Mutating a nanobody against Sinorhizobium avidin

A loop phenylalanine stood out at this site on Sinorhizobium avidin, with residues from all three complementarity-determining regions (CDRs) of a 124-residue nanobody gathered around it. Every structure described here, and every gain, loss or absence of effect, was estimated by computation rather than measured.

Target sequence: MWRCGATMILLSVMGARMRIMGGVIAALMLVSSAEAQSISAGSTWVNDGGSELTIVSISNEGELTGTYVNKVTGFDCQNETMAVKGWLDGNLLSFTVRWKNANKDCASITSWTGYFAAGKIFTDWDLVYTAANTGLPTHLKESNVFRPK

Starting nanobody: QVQLVESGGGLVQAGDSLTLSCAASGRTDDIVIMGWFRQHPGKEREFVASINFIDRSKYYADSVKGRFTISRDDVKNMVYLQMNSLKPEDTAVYYCAALVRIRDADNPENYDYWGQGTQVTVSS

The two are predicted to dock like this:
């Protein structure tokens, strides 16, 4: 297990006045590569469509809360902040968005089920809504991968 | 597969109105969004309007807001673009397109199916 090598970080040879020269290193700015290696409270994750999952809390029992912001254009709930509820069990997780808040009601629900591996969250999601042409519940399903923001 | 056929294009005078129609056939149950795009001579296709089949919302490019209206006839699998107060700058080939996935509705590269286009010409 390494503790220091690159140091820094790669910091960068940025600054001549790095902490090393000033006596202390604010090392973590390098955030180096070891950032966000796990799902934790305060972490934010982004998928290929630019949509954002933010984890707000994880209870001792594994209950997960957070927010989700859809960034895909052409949807009424785009850019609306939605509540997330779900579960984390080791590297396994699920979470759900009901597409409704004080500003918008998009009459649909999405659930994601997935797992954390290799610094990413791999999920499959299922969106359910009532199709206007049939009046019947309809599902759309795809995969989604989230990366640290 | 989905097939899309536009109709209703033509030559009109500035200030006139025109309605474009898009008939969808085939596997139309998979459609998430129908969009209208247009292509001016020598330019790339640009977004005009979209209608969302999941949440029923409608979106418009800034250049057409207040003048154009997109609508849908669920029973006939028809989508319409009512174009009012037409300007010479609206002259273009108009395309209807269908998106069967959750992707950005204003990006033509995301659309899965396209019609052949219909010419709209607005003279001064």
């Amino acid at each position: 297990m390494w503790r220091c090598g690159a140091t820094m970080i790669l910091l960068s040879v940025m600054g001549a006045r790095m902490r090393i020269m000033g006596g202390v290193i604010a090392a973590l700015m390098l955030v180096s590569s070891a950032e966000a290696q796990s799902i934790s409270a305060g972490s934010t994750w982004v998928n290929d469509g630019g949509s954002e999952l933010t984890i707000v809390s994880i209870s001792n029992e594994g209950e997960l809360t957070g927010t989700y912001v859809n960034k895909v254009t052409g949807f009424d709930c785009q850019n609306e902040t939605m509540a997330v509820k779900g579960w984390l069990d080791g590297n396994l997780l699920s979470f759900t968005v009901r597409w409704k808040n004080a500003n918008k009601d998009c009459a649909s629900i999405t659930s994601w089920t997935g797992y954390f591996a290799a610094g990413k969250i791999f999920t499959d999601w299922d969106l359910v809504y009532t199709a206007a042409n049939t009046g019947l519940p309809t599902h759309l399903k795809e995969s989604n991968v989230f990366r640290p923001k | 597969q989905v097939q899309l056929v536009e109709s209703g294009g033509g030559l009109v005078q500035a200030g006139d109105s025109l309605t474009l129609s898009c008939a969808a056939s085939g596997r139309t149950d998979d459609i998430v969004i129908m969009g209208w795009f247009r292509q001016h001579p020598g330019k790339e296709r640009e977004f005009v309007a979209s209608i969302n089949f999941i949440d029923r919302s409608k979106y418009y490019a800034d250049s057409v807001k207040g003048r154009f209206t997109i609508s849908r006839d669920d029973v006939k699998n028809m989508v319409y673009l009512q174009m009012n107060s037409l300007k010479p700058e609206d002259t273009a080939v108009y395309y209807c397109a269908a998106l069967v996935r959750i992707r950005d509705a204003d990006n033509p590269e995301n659309y899965d199916y396209w019609g052949q286009g219909t010419q709209v010409t607005v003279s001064s």

Numbering runs sequentially along each chain, not by an antibody scheme. The phenylalanine, F75, belonged to a target loop that also held V72, T73, G74 and D76. Nearby target strands supplied W125, L127, Y129, L140 and E142, and another loop supplied A132 and N133. Each variant carried one binder mutation and was compared with the parent sequence, meaning the best design up to that point.

1. Y59F removed the hydroxyl from a CDR2 tyrosine that lay against target G74 and F75 and hydrogen-bonded to the backbone of target F75 and D76. There was reason to expect that the mutation made binding stronger, and it entered the parent sequence. F59 kept the ring contacts with G74 and F75 but lost the hydrogen bonds, while binder V32 gained contact with target L140. The ring seemed to be the useful part, and the hydroxyl's bonds may not have repaid the cost of stripping away its water.

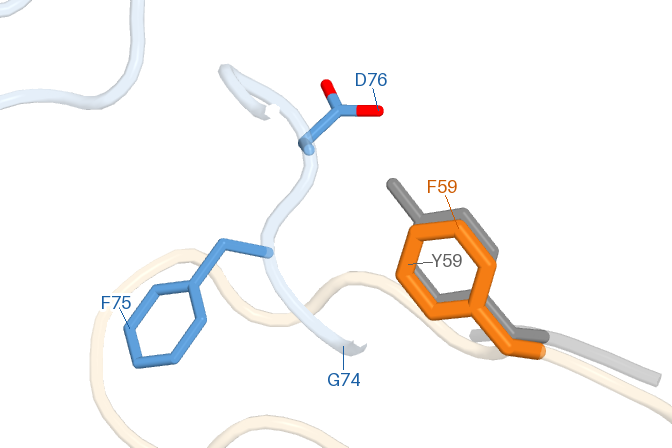
Y59F beside target G74, F75 and D76, with the old side chain in gray, the new one in orange and target residues in blue. The close-ups each come from a single predicted structure, whose polar contacts are dashed; a bond that most other predictions lack is treated as absent in the text.

2. D104E lengthened a CDR3 aspartate that rested against target T73 and hydrogen-bonded to its backbone. The modelled complex held together far less tightly than that of the parent sequence, which was retained. The variant could not be placed reliably on the target, leaving no contacts to interpret. Since the charge was unchanged, the extra methylene may have carried the carboxylate beyond its backbone partner.

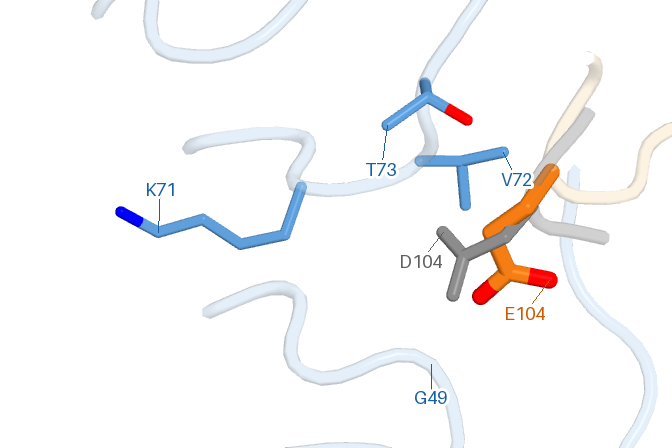
D104E with target K71, V72 and T73.

3. D104N replaced the same aspartate, with its hydrogen bond to the target T73 backbone, by a neutral amide of similar size. Incorporating it was predicted to reduce affinity sharply, and it was set aside. No dependable binding arrangement emerged. Asparagine can make similar hydrogen bonds, so the cause was unclear, and the result applied only to this parent sequence.

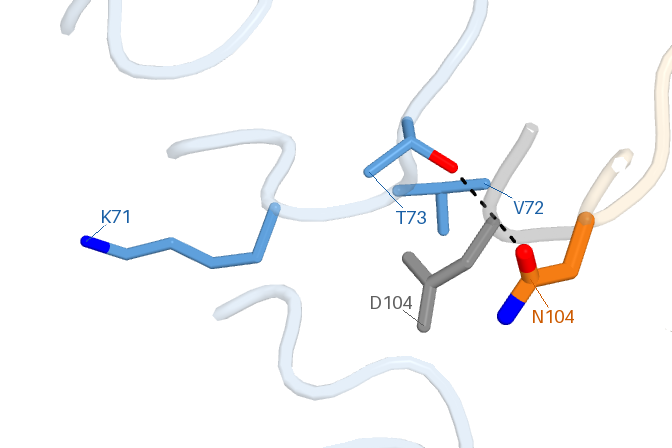
D104N with target K71, V72 and T73.

4. K58T exchanged a CDR2 lysine that had no persistent contact with the target. Following this mutation, the binder was expected to bind more tightly, and T58 joined F59 in the parent sequence. The threonine also stayed clear of the target, so contacts did not explain the gain. Its β-branched side chain favors extended backbones and may have steadied the segment between binder S57 and F59, both of which faced the target loop.

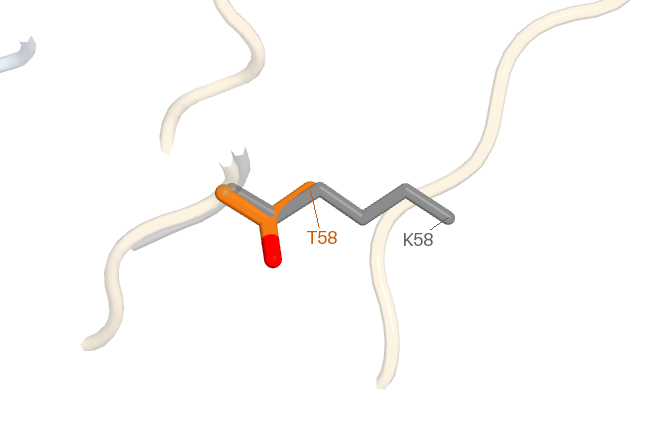
K58T, with no target residue near enough to be drawn.

5. I54Y put a phenol ring in place of a CDR2 isoleucine that, in the current parent sequence, nestled against target L127, Y129 and L140. Owing to the mutation, the predicted complex weakened greatly, and I54 stayed. The tyrosine still touched L127 and Y129 and reached target F75, but no longer met L140. A long, flat ring probably fitted this hydrophobic patch less well than a compact, branched side chain.

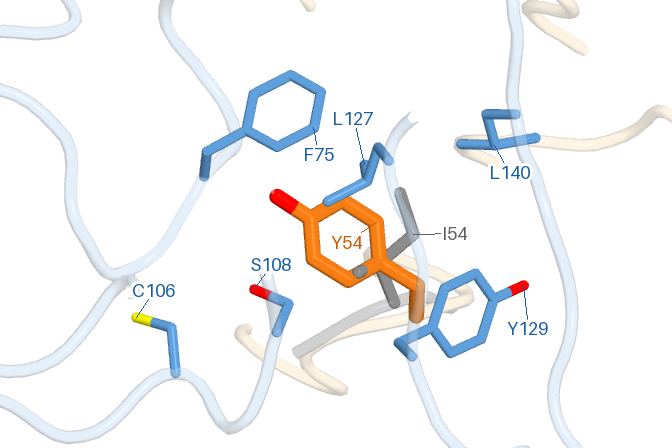
I54Y among target F75, L127, Y129 and L140.

6. I54R introduced a long, charged side chain where the isoleucine met target L127, Y129 and L140. In comparison to the parent sequence, this binder showed a large loss of computed affinity and was dropped. Like tyrosine, arginine contacted target F75, L127 and Y129 and missed L140. Its shape was presumably a poor match too, with the added burden of a charge on a mostly nonpolar surface.

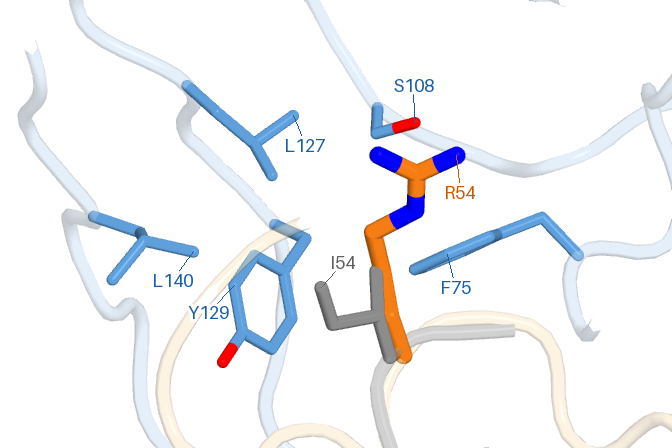
I54R among target F75, L127, Y129 and L140.

7. I54L moved the branch point of the side chain touching target L127, Y129 and L140, preserving its size and nonpolar character. There was reason to expect much weaker binding, so the parent sequence stood. Leucine retained only the contact with Y129. Hydrophobicity alone was apparently insufficient, and isoleucine's branch close to the backbone may have mattered for the fit or for the shape of CDR2.

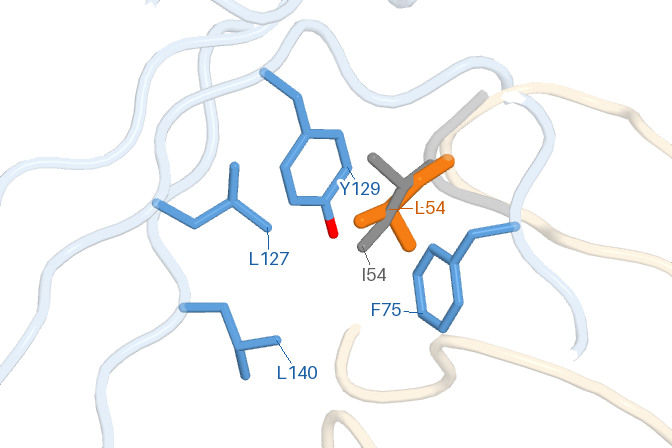
I54L among target F75, L127, Y129 and L140.

8. F59K substituted lysine for the CDR2 ring lying against target G74 and F75. The variant was predicted to bind far less tightly than the parent sequence and was not kept. Its position on the target was too uncertain to assign contacts. A flexible, charged chain probably could not replace the flat face that both tyrosine and phenylalanine had presented to the loop.

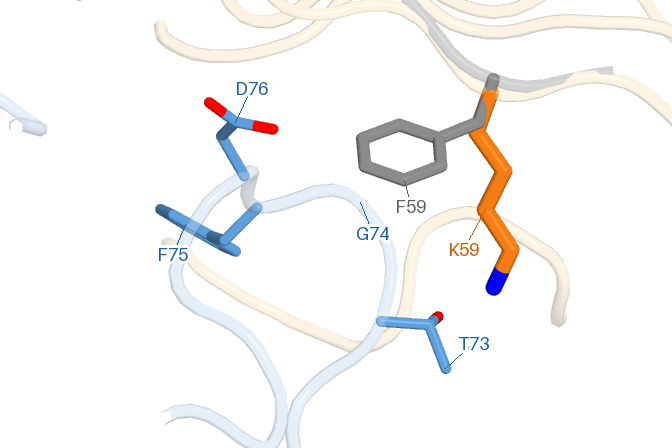
F59K overlaid on the parent sequence's pose, near target T73, G74, F75 and D76.

9. I54H placed a small, polar aromatic ring at the CDR2 position contacting target L127, Y129 and L140. Incorporating it lowered the predicted affinity greatly, and the isoleucine remained. Histidine touched only Y129, and a new contact between binder R101 and target E142 did not compensate. Aromatic, charged and isomeric replacements had all fared poorly, which suggested a need for isoleucine's particular shape.

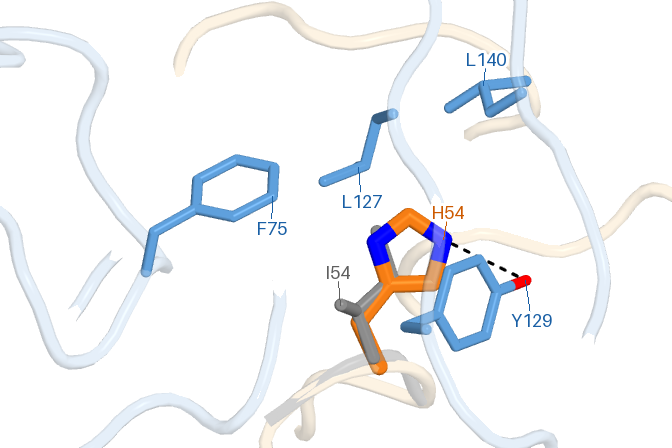
I54H among target F75, L127, Y129 and L140.

10. D104N was made again, now in the parent sequence containing T58, where the aspartate still touched target T73 and hydrogen-bonded to its backbone. Following the mutation, the binder was expected to bind about as tightly as before, and D104 was left in place. N104 preserved both interactions with T73, suggesting that a short hydrogen-bonding side chain could serve without a charge. The contacts did not explain the contrast with variant 3. Either the background mattered or that earlier prediction overstated the penalty.

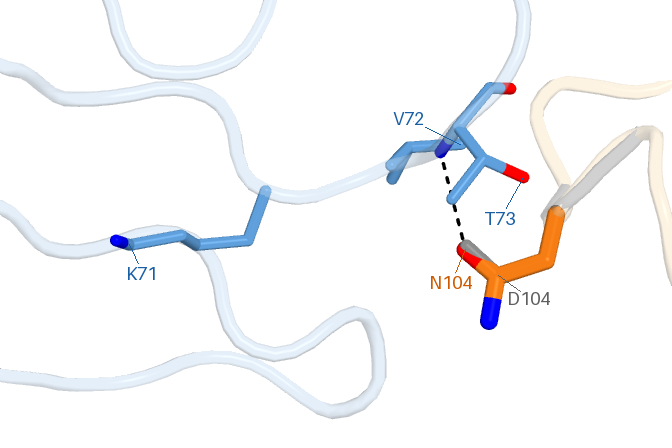
D104N in the T58 background, with target K71, V72 and T73.

11. R56G removed a CDR2 side chain that only grazed target A132. Owing to this mutation, the modelled complex weakened, and R56 was retained. Glycine made no lasting target contact, and neighboring binder S57 lost a hydrogen bond to the target D76 backbone. With so little direct contact to give up, added flexibility in CDR2 was a plausible cause.

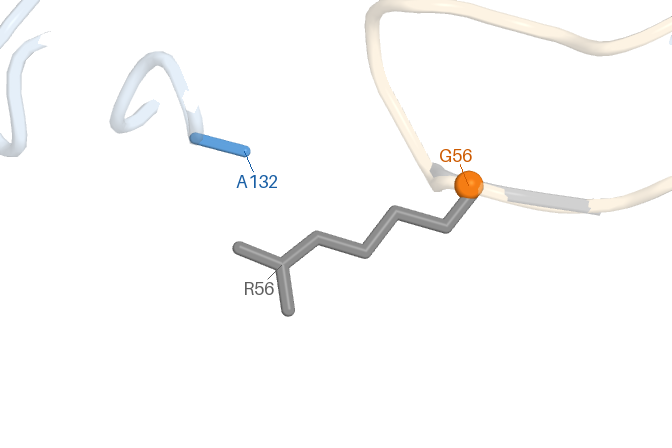
R56G near target A132.

12. D55N neutralized a CDR2 aspartate that hydrogen-bonded to the target D76 backbone and sat against target D76 and C106. Compared with the parent sequence, the variant showed a large loss of predicted affinity and was discarded. N55 lost the hydrogen bond and merely brushed those residues. Binder S57 also lost its bond to D76, binder I54 traded target L127 for F75, and binder D104 no longer rested on target T73. Binder R56 and R101 gained contact with target A132 and E142, respectively. A carboxylate accepts hydrogen bonds from backbone NH groups more strongly than an amide does, and it may have anchored CDR2.

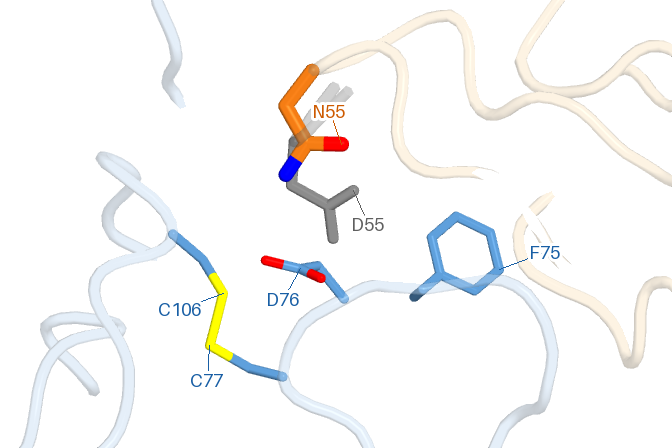
D55N with target F75, D76, C77 and C106.

13. F53Y added a hydroxyl to a CDR2 phenylalanine that made only glancing contact with target Y129. There was reason to expect stronger binding, and Y53 was adopted into the parent sequence. It lay against target N133 and formed a backbone-to-backbone hydrogen bond with target A132. The backbone of binder T28 also bonded to N133, and binder R56 settled against A132. Meanwhile, binder I54 lost target L127, and binder S57 lost its bond to target D76. Because the new hydrogen bonds used the binder's backbone, the hydroxyl probably helped indirectly, by favoring a closer approach to the A132–N133 loop.

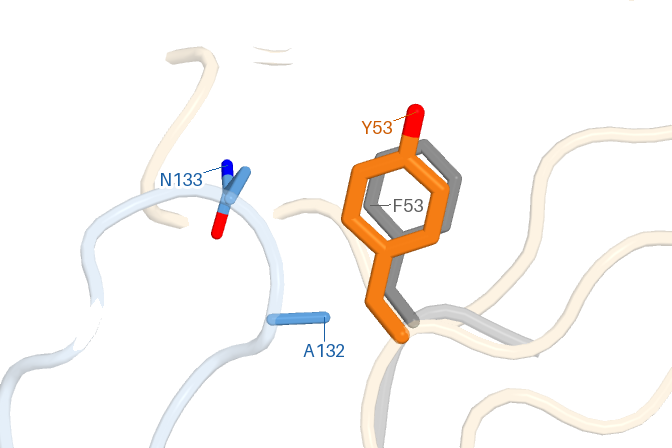
F53Y with target A132 and N133.

14. N52I put a nonpolar side chain in place of a CDR2 asparagine that hydrogen-bonded to the target G74 backbone and touched target F75. The computed complex was far weaker than that of the parent sequence, which carried on unchanged. No trustworthy bound arrangement was found. Isoleucine cannot supply the side-chain hydrogen bond, and its branching may have crowded the target loop.

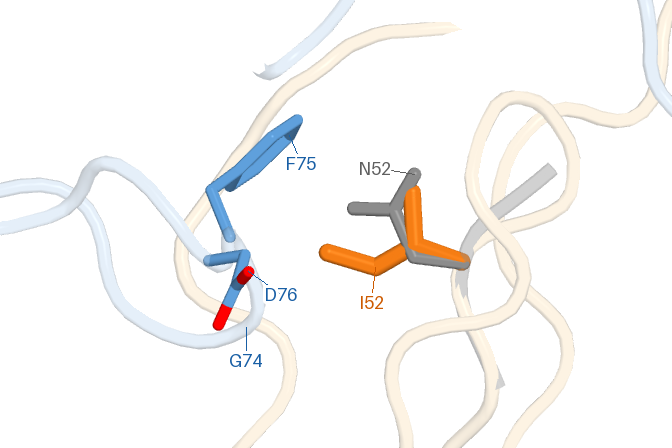
N52I overlaid on the parent sequence's pose, near target G74, F75 and D76.

15. D106G removed a CDR3 side chain that hydrogen-bonded to target T73 and lay against it. Incorporating glycine was predicted to reduce affinity severely, and the aspartate was kept. G106 only skimmed T73, and binder T28 and Y53 lost their interactions with the target A132–N133 loop. Losses that far away suggested that the aspartate helped set the orientation of the whole nanobody.

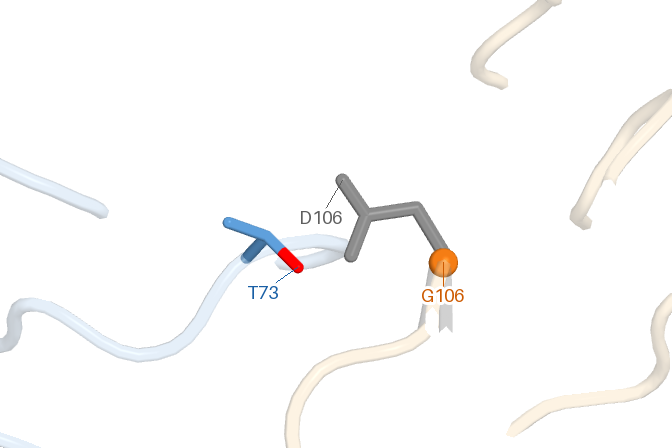
D106G next to target T73.

16. F59G deleted the CDR2 ring that covered target G74 and F75. Following the mutation, the binder was expected to bind much less tightly, and F59 was retained. Glycine had no sustained contact with the target. Together with the tyrosine and lysine results, this pointed to an aromatic face as the likely requirement here.

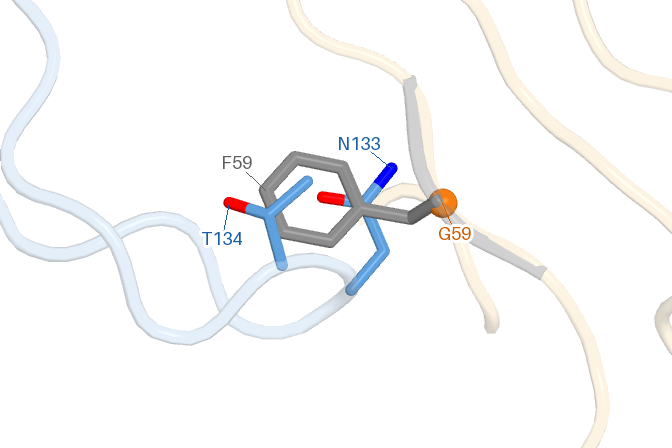
F59G with the old binder overlaid on the variant's pose, near target N133 and T134.

The best design was variant 13, combining F53Y, K58T and Y59F. Its interface was modelled with confidence, and it was predicted to bind far better than the starting nanobody.

Final nanobody: QVQLVESGGGLVQAGDSLTLSCAASGRTDDIVIMGWFRQHPGKEREFVASINYIDRSTFYADSVKGRFTISRDDVKNMVYLQMNSLKPEDTAVYYCAALVRIRDADNPENYDYWGQGTQVTVSS

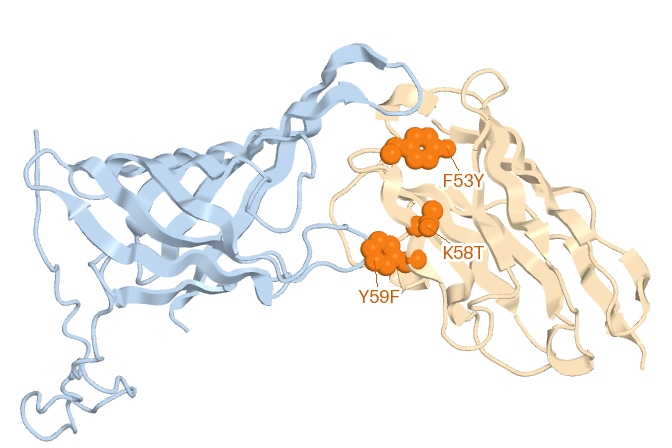
The final complex, with the target in pale blue, the binder in pale orange and the side chains that differ from the start as orange spheres.

The predictions favored a binder that surrounded target F75 with nonpolar side chains and hydrogen-bonded to the loop on either side. On the binder, that meant phenylalanine at 59 against target G74 and F75, asparagine at 52 for the G74 backbone, and aspartate at 55 for the D76 backbone. Target T73 was best served by aspartate at binder 106 and a short polar residue at binder 104, where aspartate was safer than asparagine.

The predictions also favored isoleucine at binder 54 against target Y129, tyrosine at binder 53 beside the target A132–N133 loop, and threonine at the non-contacting binder position 58. Binder I33 and I102 added hydrophobic contact around target F75, and binder R103 formed a salt bridge with target E142, although none of these was mutated. The changes to avoid in the binder were glycine at 56, 59 or 106, lysine at 59, isoleucine at 52, and every replacement tried at 54. Even conservative mutations such as I54L, D55N and D104E carried large predicted penalties.